# Reworking a nanobody against a nucleotidyltransferase domain

The target was a polymerase beta nucleotidyltransferase domain-containing protein from Pseudonocardiales.

Target sequence: MTPQEKIAAQMHGHPAMAGVQVLALHGSRARGDGGAASDWDFAVLTDGSTDLVGLSTALTIVLGTDAVDLVDLRRASALLRYRAARDGVVLVERGAGAFREFQLEAVQFWCDAGPVIRAAQDDVLAALG

Starting nanobody, numbered sequentially along the chain: QVQLVESGGGLVQAGGSLRLSCGASGTSDGIEVDGWYRQASGKQRELVASITSDGGALYADSVKGRFTISRDNAKNTVYLQMNSLKPEDTAVYYCKALGFGPAGTIKYWGQGTQVTVSS

Computed backbone of the complex, before any changes:
């Protein structure tokens, strides 16, 4: 059983998953280019009621390591949301299509916001000039 | 800045008990103390016990039945009751807290409190 399959099996129905719509892996381990010493980067979509400390604790225990990071995608930066949408590997999903809907929204926002963000950055740089 | 304040360590004879506490001080909004780790001389830091905000607890196998973690959410303080102590429990005990920012979880560590169990 792969570590990803173990996490999915142990976290499905776990009490710490209360309020979680999607639990996904992102970062180097999701891309397949992480080593044994790499952090476990998790991303979640929640309904706002989830105990994120409790969820992080549960993941730490399942994995046997404190090298666990957890991000709440509802609160994440546009860049982090985009990267999670690009790289994410779904481990647990409540309701079909929840992660796909997130992916579409995050990519659309990134594409729409990028030119605006760059223009504002250029304005600041020009003012310094 | 958040500071984690640990207390309750010391020297105790085997079979004895100690109670550790850890609270966050300073600007602690959104930061929750969530567990205890320990590090014996020459060894890696290991998880001892963790607790969720609703009181669910998890223990390392080596301490199950002897240690009890609890929390006071109003004080953002976590306690570790250590009973039936053994020389093998000798270590520096660290508390941990979690915060969250746009980049994800942020981990905070205490300075550590020495627990020494004599035979």
């Amino acid at each position: 059983m792969t570590p990803q399959e173990k996490i999915a099996a142990q976290m499905h129905g776990h009490p710490a998953m209360a309020g979680v719509q999607v639990l996904a892996l992102h970062g180097s381990r999701a891309r397949g280019d992480g080593g044994a010493a790499s952090d476990w980067d998790f991303a979640v979509l929640t309904d706002g009621s989830t105990d994120l400390v409790g969820l992080s604790t549960a993941l730490t225990i399942v994995l046997g390591t404190d090298a666990v990071d957890l991000v709440d995608l509802r609160r994440a930066s546009a860049l982090l949301r985009y990267r999670a949408a690009r790289d994410g590997v779904v481990l647990v999903e409540r309701g079909a299509g929840a992660f796909r809907e997130f992916q579409l929204e995050a990519v659309q926002f990134w594409c729409d916001a990028g030119p605006v963000i760059r223009a504002a950055q250029d304005d600041v740089l020009a003012a310094l000039g | 800045q958040v500071q984690l304040v640990e207390s309750g360590g010391g020297l105790v004879q085997a079979g004895g008990s100690l109670r550790l506490s850890c609270g966050a001080s300073g600007t602690s909004d959104g930061i929750e103390v969530d567990g205890w780790y320990r590090q014996a001389s020459g060894k890696q830091r290991e998880l001892v016990a963790s607790i969720t905000s609703d009181g669910g607890a998890l223990y390392a196998d080596s301490v199950k039945g002897r240690f009890t973690i609890s929390r006071d959410n109003a004080k953002n303080t976590v306690y570790l009751q250590m009973n039936s102590l053994k020389p093998e429990d000798t270590a520096v005990y660290y508390c941990k807290a979690l915060g969250f920012g746009p980049a994800g979880t942020i981990k905070y560590w205490g300075q550590g409190t020495q627990v020494t169990v004599s035979s």

Every structure and outcome here was computed, and none was measured in an assay.

## Step 1: Positions 32, 34, 53 and 105

The binder received p.Glu32Asp, p.Asp34Gly, p.Ser53Asn and p.Thr105Ile. In CDR1, Glu32 had rested on target Val53, near the like-charged Asp51, and Asp34 had hydrogen-bonded to Thr57. Ser53 in CDR2 had bonded to target Asp51, and Thr105 in CDR3 to Asp69 and Leu70.

Together, these replacements yielded a looser predicted binder, with no reliable pose. Lost hydrogen bonds may have contributed, but no single replacement could be blamed.

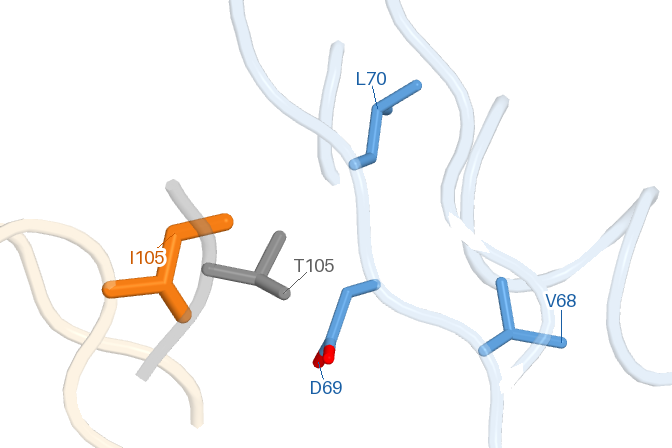
The p.Thr105Ile variant laid onto the earlier pose near target Val68, Asp69 and Leu70, with the old side chain gray, the new one orange and target residues blue. Throughout, dashed lines are the polar contacts of just the one model drawn; a bond that most other predictions lack is treated as absent in the text.

## Step 2: Position 107

The replacement p.Lys107Glu reversed the charge of a CDR3 residue that had hydrogen-bonded to the backbone of target Asp66 and Val68.

Our model suggested that this hindered recognition, and it could not place the binder confidently. Glutamate cannot donate lysine's hydrogen bonds, and the target's nearby Asp66 and Asp69 probably repelled it.

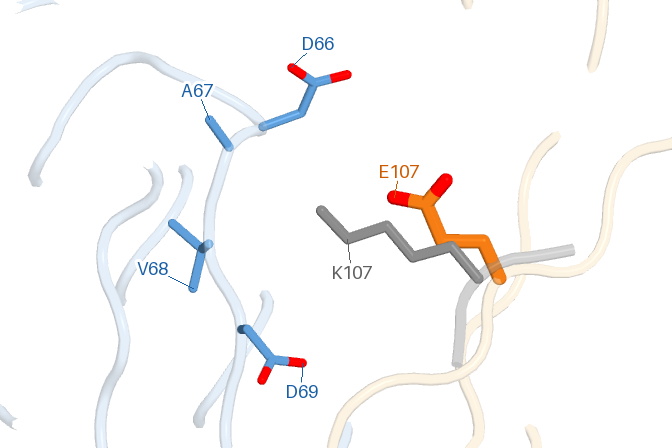
The site of p.Lys107Glu, with target Asp66, Ala67, Val68 and Asp69.

## Step 3: Position 104

Gly104 in CDR3, which only grazed target Leu70 and Val71, took on an aromatic ring through p.Gly104Tyr.

With this swapped in, the nanobody was predicted to bind much like the baseline. Tyr104 lay against target Val71 and Leu80. Elsewhere, binder Asp34 settled against Thr57, framework Leu47 reached Gly64, and Ala103 formed a backbone hydrogen bond with Asp72. The added contacts brought no clear benefit, and glycine stayed.

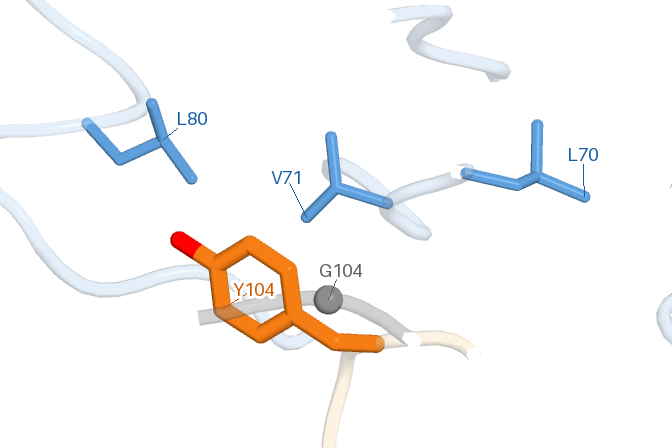
The site of p.Gly104Tyr, with target Leu70, Val71 and Leu80.

## Step 4: Position 105

The replacement p.Thr105Val exchanged a hydroxyl for a methyl group. Binder Thr105 had hydrogen-bonded to target Asp69 and to Leu70's backbone, while also pairing with Leu70 main chain to main chain.

Next to the baseline, the variant was predicted to bind worse, and its pose was uncertain. Valine has nearly threonine's shape, so the hydroxyl seemed to matter in this version of the loop.

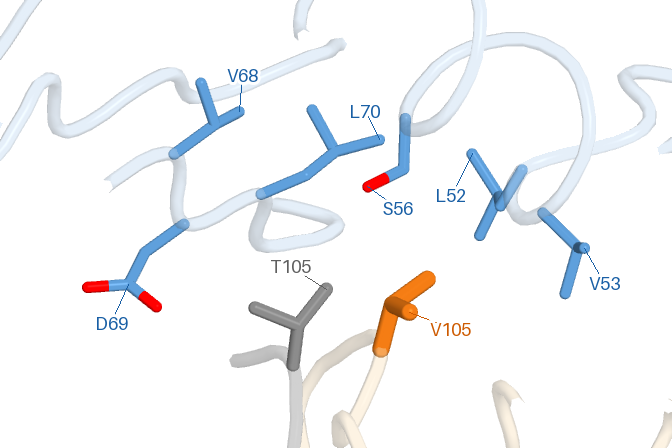
The site of p.Thr105Val, with target residues including Ser56, Asp69 and Leu70.

## Step 5: Position 104

With p.Gly104Asn, a small polar side chain replaced the binder glycine that skimmed target Leu70 and Val71.

The variant was expected to bind as before, so it was not kept. Asn104 remained just as peripheral. Binder Ala103 engaged target Asp72 and Arg75, and Asp34 leaned on Thr57, while Lys107 lost its bond to Val68. Position 104 appeared tolerant of quite different side chains.

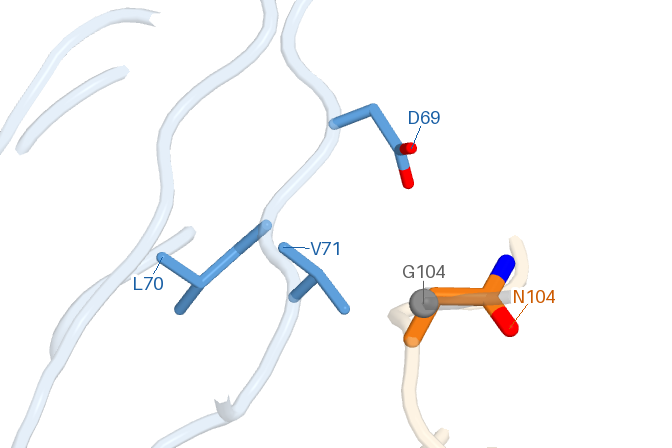
The site of p.Gly104Asn, with target Asp69, Leu70 and Val71.

## Step 6: Position 54

The replacement p.Asp54Tyr altered a CDR2 residue that had no lasting contact with the target.

The model expected binding to rise, and this variant became the baseline. Tyr54 packed against target Pro15, Ala16 and Gly54 and hydrogen-bonded to Asp51. Binder Thr52 gained contact with Ile61, Asp34 nestled against Thr57, and Thr105 bonded to Ser56, although Lys107 let go of Val68. Tyrosine probably helped by covering unused surface while removing a negative charge near the target's Asp51.

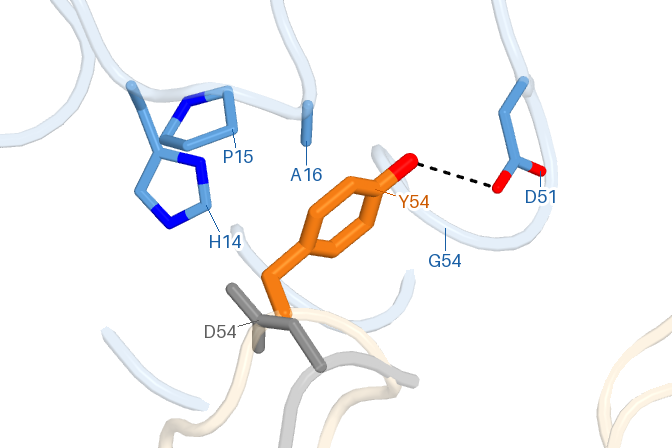
The site of p.Asp54Tyr, with the old binder laid onto the new pose near target His14, Pro15, Ala16, Asp51 and Gly54.

## Step 7: Position 105

Here p.Thr105Val was tested alongside Tyr54. Binder Thr105 now hydrogen-bonded to target Ser56 as well as to the backbone of Leu70.

Applied to this baseline, the replacement yielded a looser predicted binder and was dropped. Val105 kept the main-chain pairing and leaned on target Leu70, and binder Leu98 picked up Val53. In this setting, the extra packing apparently did not repay the loss of the hydroxyl's bonds.

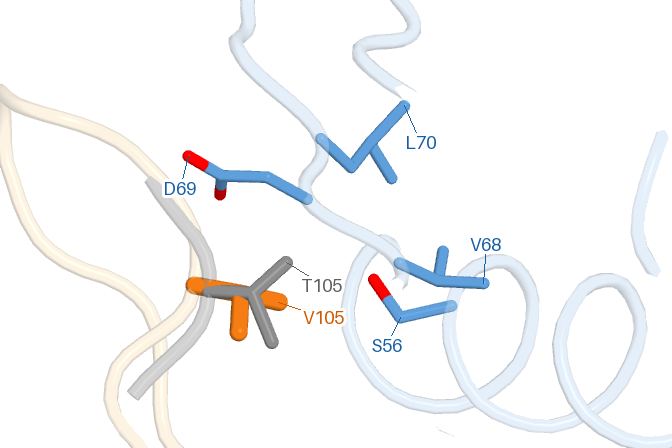
The site of p.Thr105Val, with target Ser56, Val68, Asp69 and Leu70.

## Step 8: Position 58

The replacement p.Leu58Val shortened a CDR2 side chain that lay against target Ile61 and Gly64.

Our model suggested that this hindered recognition, so leucine stayed. Val58 still touched Ile61 but no longer reached Gly64. The hydrogen bonds from binder Tyr54 to Asp51 and from Thr105 to Ser56 also disappeared. Leucine's length may have helped seat the whole binder.

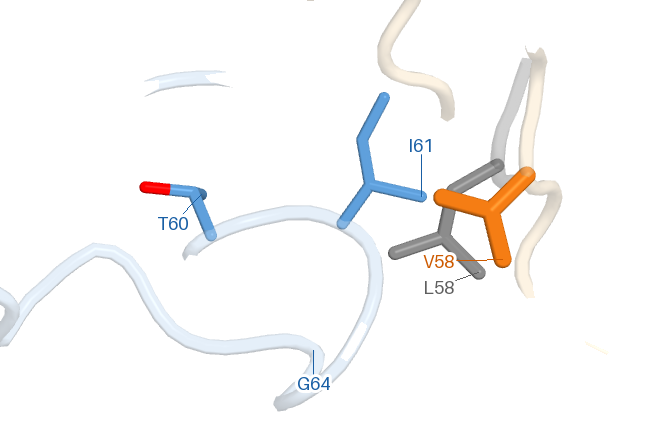
The site of p.Leu58Val, with target Thr60, Ile61 and Gly64.

## Step 9: Positions 30, 54, 99 and 100

This step combined p.Gly30Trp, p.Tyr54Thr, p.Gly99Arg and p.Phe100His. Binder Gly30 in CDR1 and Gly99 in CDR3 had only brushed target Val53. Tyr54 had covered Pro15, Ala16 and Gly54 and bonded to Asp51, while Phe100 had packed against Leu52, Leu70, Val71 and Asp72.

With these swapped in, the nanobody ended up a weaker predicted binder, lacking a dependable pose. Losing tyrosine's reach, making position 100 more polar or crowding Val53 could each have played a part.

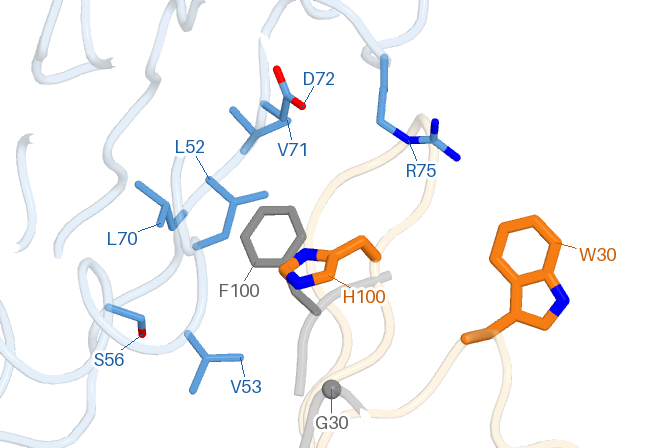
The sites of p.Phe100His and p.Gly30Trp, with target residues including Leu52, Val53, Leu70 and Val71.

## Step 10: Position 103

The replacement p.Ala103Pro put a rigid ring into CDR3, where alanine had made no consistent target contact.

Next to the baseline, the variant was predicted to bind about equally well, and it was set aside. Pro103 formed a backbone hydrogen bond with target Asp72 and packed against Arg75 and Ala76. Binder Phe100 and Pro102 also met Arg75, but Phe100 left Leu70 and Val71, and Leu98 traded Ser56 for Val53. The gains and losses seemed to cancel.

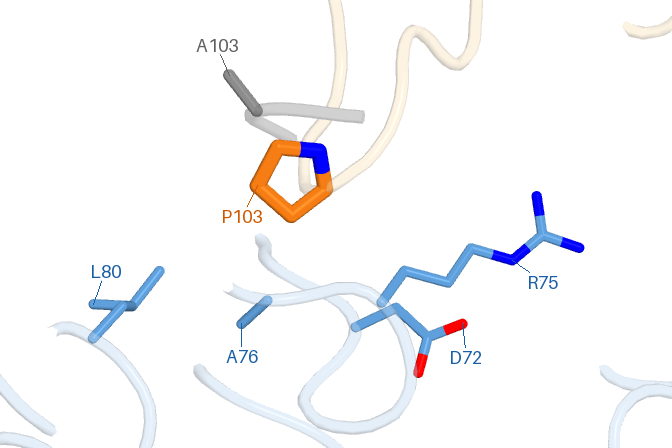
The site of p.Ala103Pro, with target Asp72, Arg75, Ala76 and Leu80.

## Step 11: Positions 96, 98, 99 and 105

CDR3 received p.Lys96Tyr, p.Leu98Asp, p.Gly99Ala and p.Thr105Val. Lys96 and Gly99 had lightly touched target Asp66 and Val53, respectively. Leu98 had rested on target Ser56 and Thr57, and Thr105 had bonded to Ser56 and Leu70.

The binder was now expected to engage the target far less readily, and no convincing pose emerged. Valine alone had already been unfavorable on this baseline, and burying aspartate in place of leucine may have added to the cost.

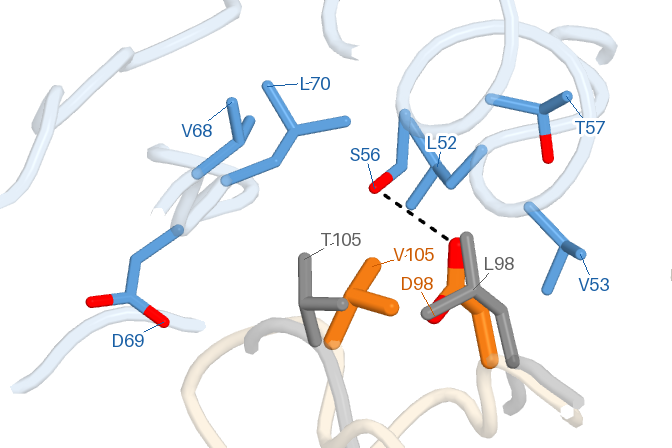
The sites of p.Thr105Val and p.Leu98Asp, with target residues including Val53, Ser56, Thr57 and Leu70.

## Step 12: Position 100

The replacement p.Phe100Trp enlarged the CDR3 ring that sat against target Leu52, Leu70, Val71 and Asp72.

The model expected binding to fall sharply and found no trustworthy pose. Tryptophan is also largely hydrophobic, so its bulk or shape was the likelier problem in this part of the target.

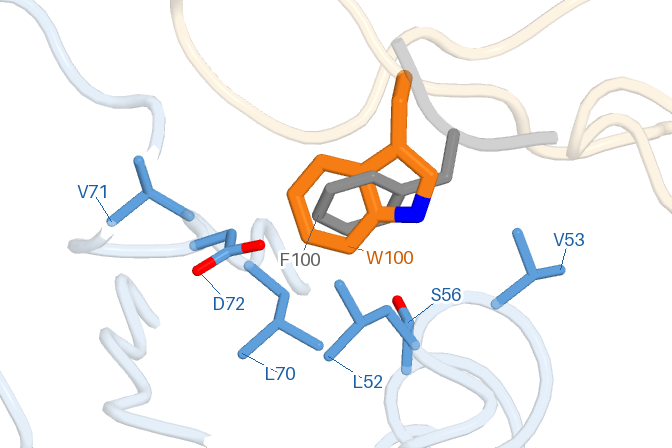
The site of p.Phe100Trp, with target residues including Leu52, Leu70, Val71 and Asp72.

## Step 13: Position 52

With p.Thr52Asp, a negative charge entered CDR2 where threonine had lain against target Thr57 and Ile61.

This replacement yielded a much tighter predicted binder, which became the baseline. Asp52 touched the same target residues, so the contacts did not explain the gain. Aspartate might have stabilized the loop's shape, but that remained a guess.

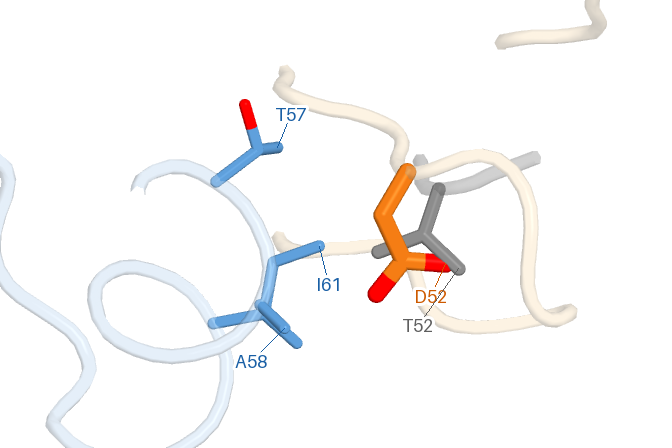
The site of p.Thr52Asp, with target Thr57, Ala58 and Ile61.

## Step 14: Positions 30, 52, 100 and 105

This step brought p.Gly30Ile, p.Asp52Ile, p.Phe100Met and p.Thr105Tyr. Binder Gly30 had grazed target Val53, and Asp52 had rested on Thr57 and Ile61. Phe100 had packed against target Leu52 and the Leu70 to Asp72 strand, and Thr105 had bonded to Asp69 and Leu70.

Our model suggested that the combination severely hindered recognition, leaving the pose unresolved. Giving up Asp52 and forcing tyrosine against the strand were plausible causes, though neither was tested alone.

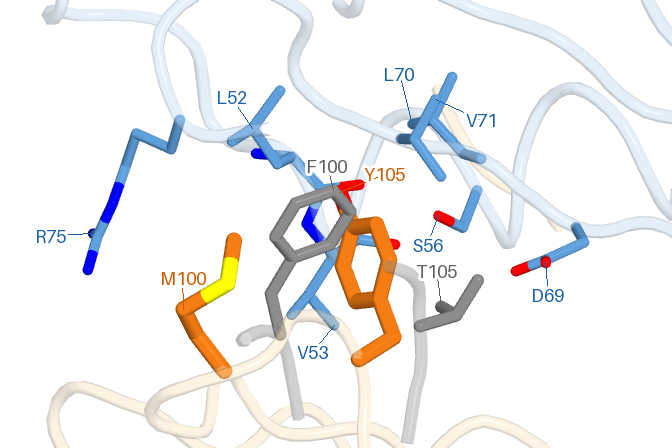
The variant with p.Thr105Tyr and p.Phe100Met laid onto the earlier pose, near target residues including Leu52, Val53, Asp69 and Leu70.

## Step 15: Positions 34, 50, 58 and 98

The replacements were p.Asp34Gly, p.Ser50Thr, p.Leu58Glu and p.Leu98Phe. Binder Asp34 had hydrogen-bonded to target Thr57, and Ser50 in CDR2 had skimmed Thr57 and Ile61. Leu58 had covered target Ile61 and Gly64, and Leu98 had touched Val53.

With these swapped in, the nanobody ended up a far weaker predicted binder that could not be reliably positioned. Removing Asp34's bond and setting a charge against the hydrophobic Ile61 may both have hurt.

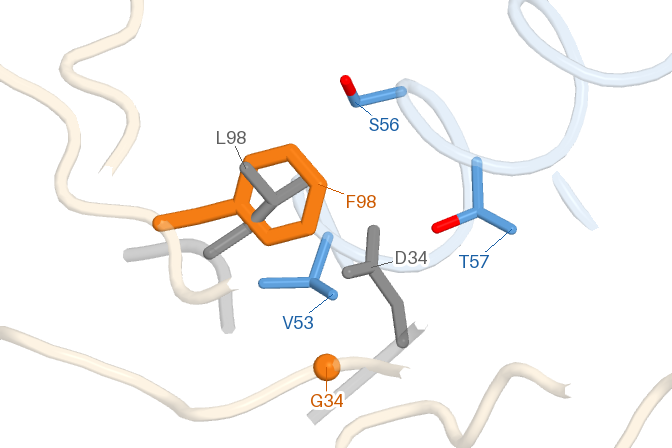
The sites of p.Leu98Phe and p.Asp34Gly, with target Val53, Ser56 and Thr57.

## Step 16: Positions 100, 103, 104 and 105

CDR3 received p.Phe100Met, p.Ala103Pro, p.Gly104Arg and p.Thr105Val. Phe100 had packed against target Leu52 and Leu70 to Asp72. Ala103 and Gly104 had only brushed that strand, while Thr105 had hydrogen-bonded to its Asp69 and Leu70.

Next to the baseline, this variant was predicted to bind better, and all the replacements were carried forward. Met100 lay against target Leu52 and Val53. Val105 kept the backbone pairing with Leu70 and packed against Leu52, Val53, Ser56 and Leu70. Pro103 bonded through its backbone to Asp72 and touched Val71, Arg75 and Ala76, while Arg104 met Val71 and Pro102 met Arg75.

Flexible methionine may have left valine room to pack more fully than it had beside phenylalanine. However, the baseline had also acquired Asp52 since valine was last tried, and no single replacement could take the credit.

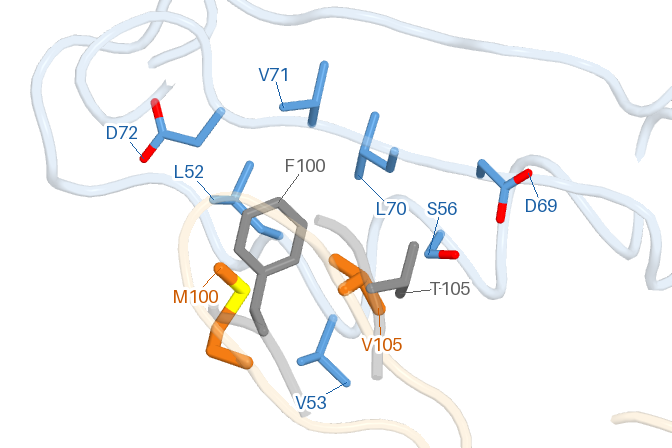
The sites of p.Thr105Val and p.Phe100Met, with target residues including Leu52, Val53, Ser56 and Leu70.

## Step 17: Positions 30, 34, 56 and 98

This step combined p.Gly30Asn, p.Asp34Arg, p.Gly56Tyr and p.Leu98Phe. Binder Gly30 had grazed target Val53, and Gly56 in CDR2 had grazed Ile61. Asp34 had bonded to and rested on target Thr57, while Leu98 had leaned on Ser56.

The binder was now expected to engage the target much less readily, with no credible pose, and the baseline stood. Every replacement added bulk near the same target helix, so crowding was a reasonable suspicion.

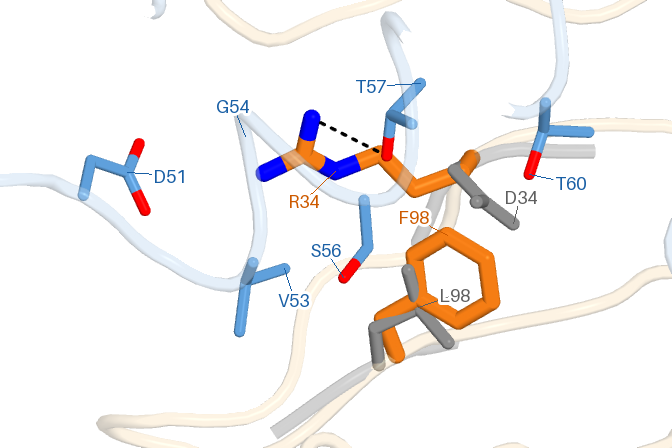
The sites of p.Leu98Phe and p.Asp34Arg, with target residues including Val53, Ser56 and Thr57.

## What the predictions favor

The best design came from step 16, with a confidently modelled interface and far better predicted binding than the start. It carried p.Thr52Asp, p.Asp54Tyr, p.Phe100Met, p.Ala103Pro, p.Gly104Arg and p.Thr105Val.

Final sequence: QVQLVESGGGLVQAGGSLRLSCGASGTSDGIEVDGWYRQASGKQRELVASIDSYGGALYADSVKGRFTISRDNAKNTVYLQMNSLKPEDTAVYYCKALGMGPPRVIKYWGQGTQVTVSS

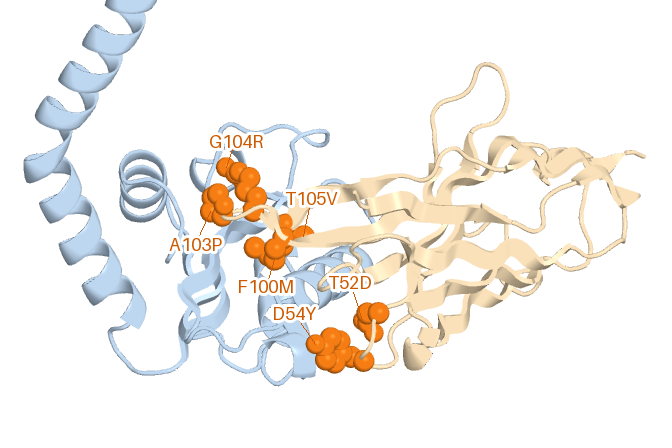
The final complex, with the target pale blue, the binder pale orange and side chains that differ from the start shown as orange spheres.

Along the target's Leu52 to Ile61 helix, the predictions favored aspartate at binder position 52 and leucine's reach at 58. They also favored tyrosine at 54, extending to target His14, Pro15 and Ala16 and bonding to Asp51. Binder Asp34 and Leu98 held the same helix, and variants that altered them fared poorly, though neither was changed alone.

At the target's strand, the favored CDR3 made backbone hydrogen bonds to Leu70 and Asp72, with moderately sized hydrophobic side chains at 100 and 105 covering Leu52 and Val53. Threonine was preferred at 105 when valine came alone, so Met100, Pro103, Arg104 and Val105 are best treated as a set. Position 104 was forgiving, whereas 107 suited lysine, which ended in a salt bridge with target Asp66, a residue also touched by framework Tyr37.

The predictions argued against a negative charge at binder position 107, tryptophan at 100, a shorter side chain at 58, and adding bulk at several sites along the helix at once.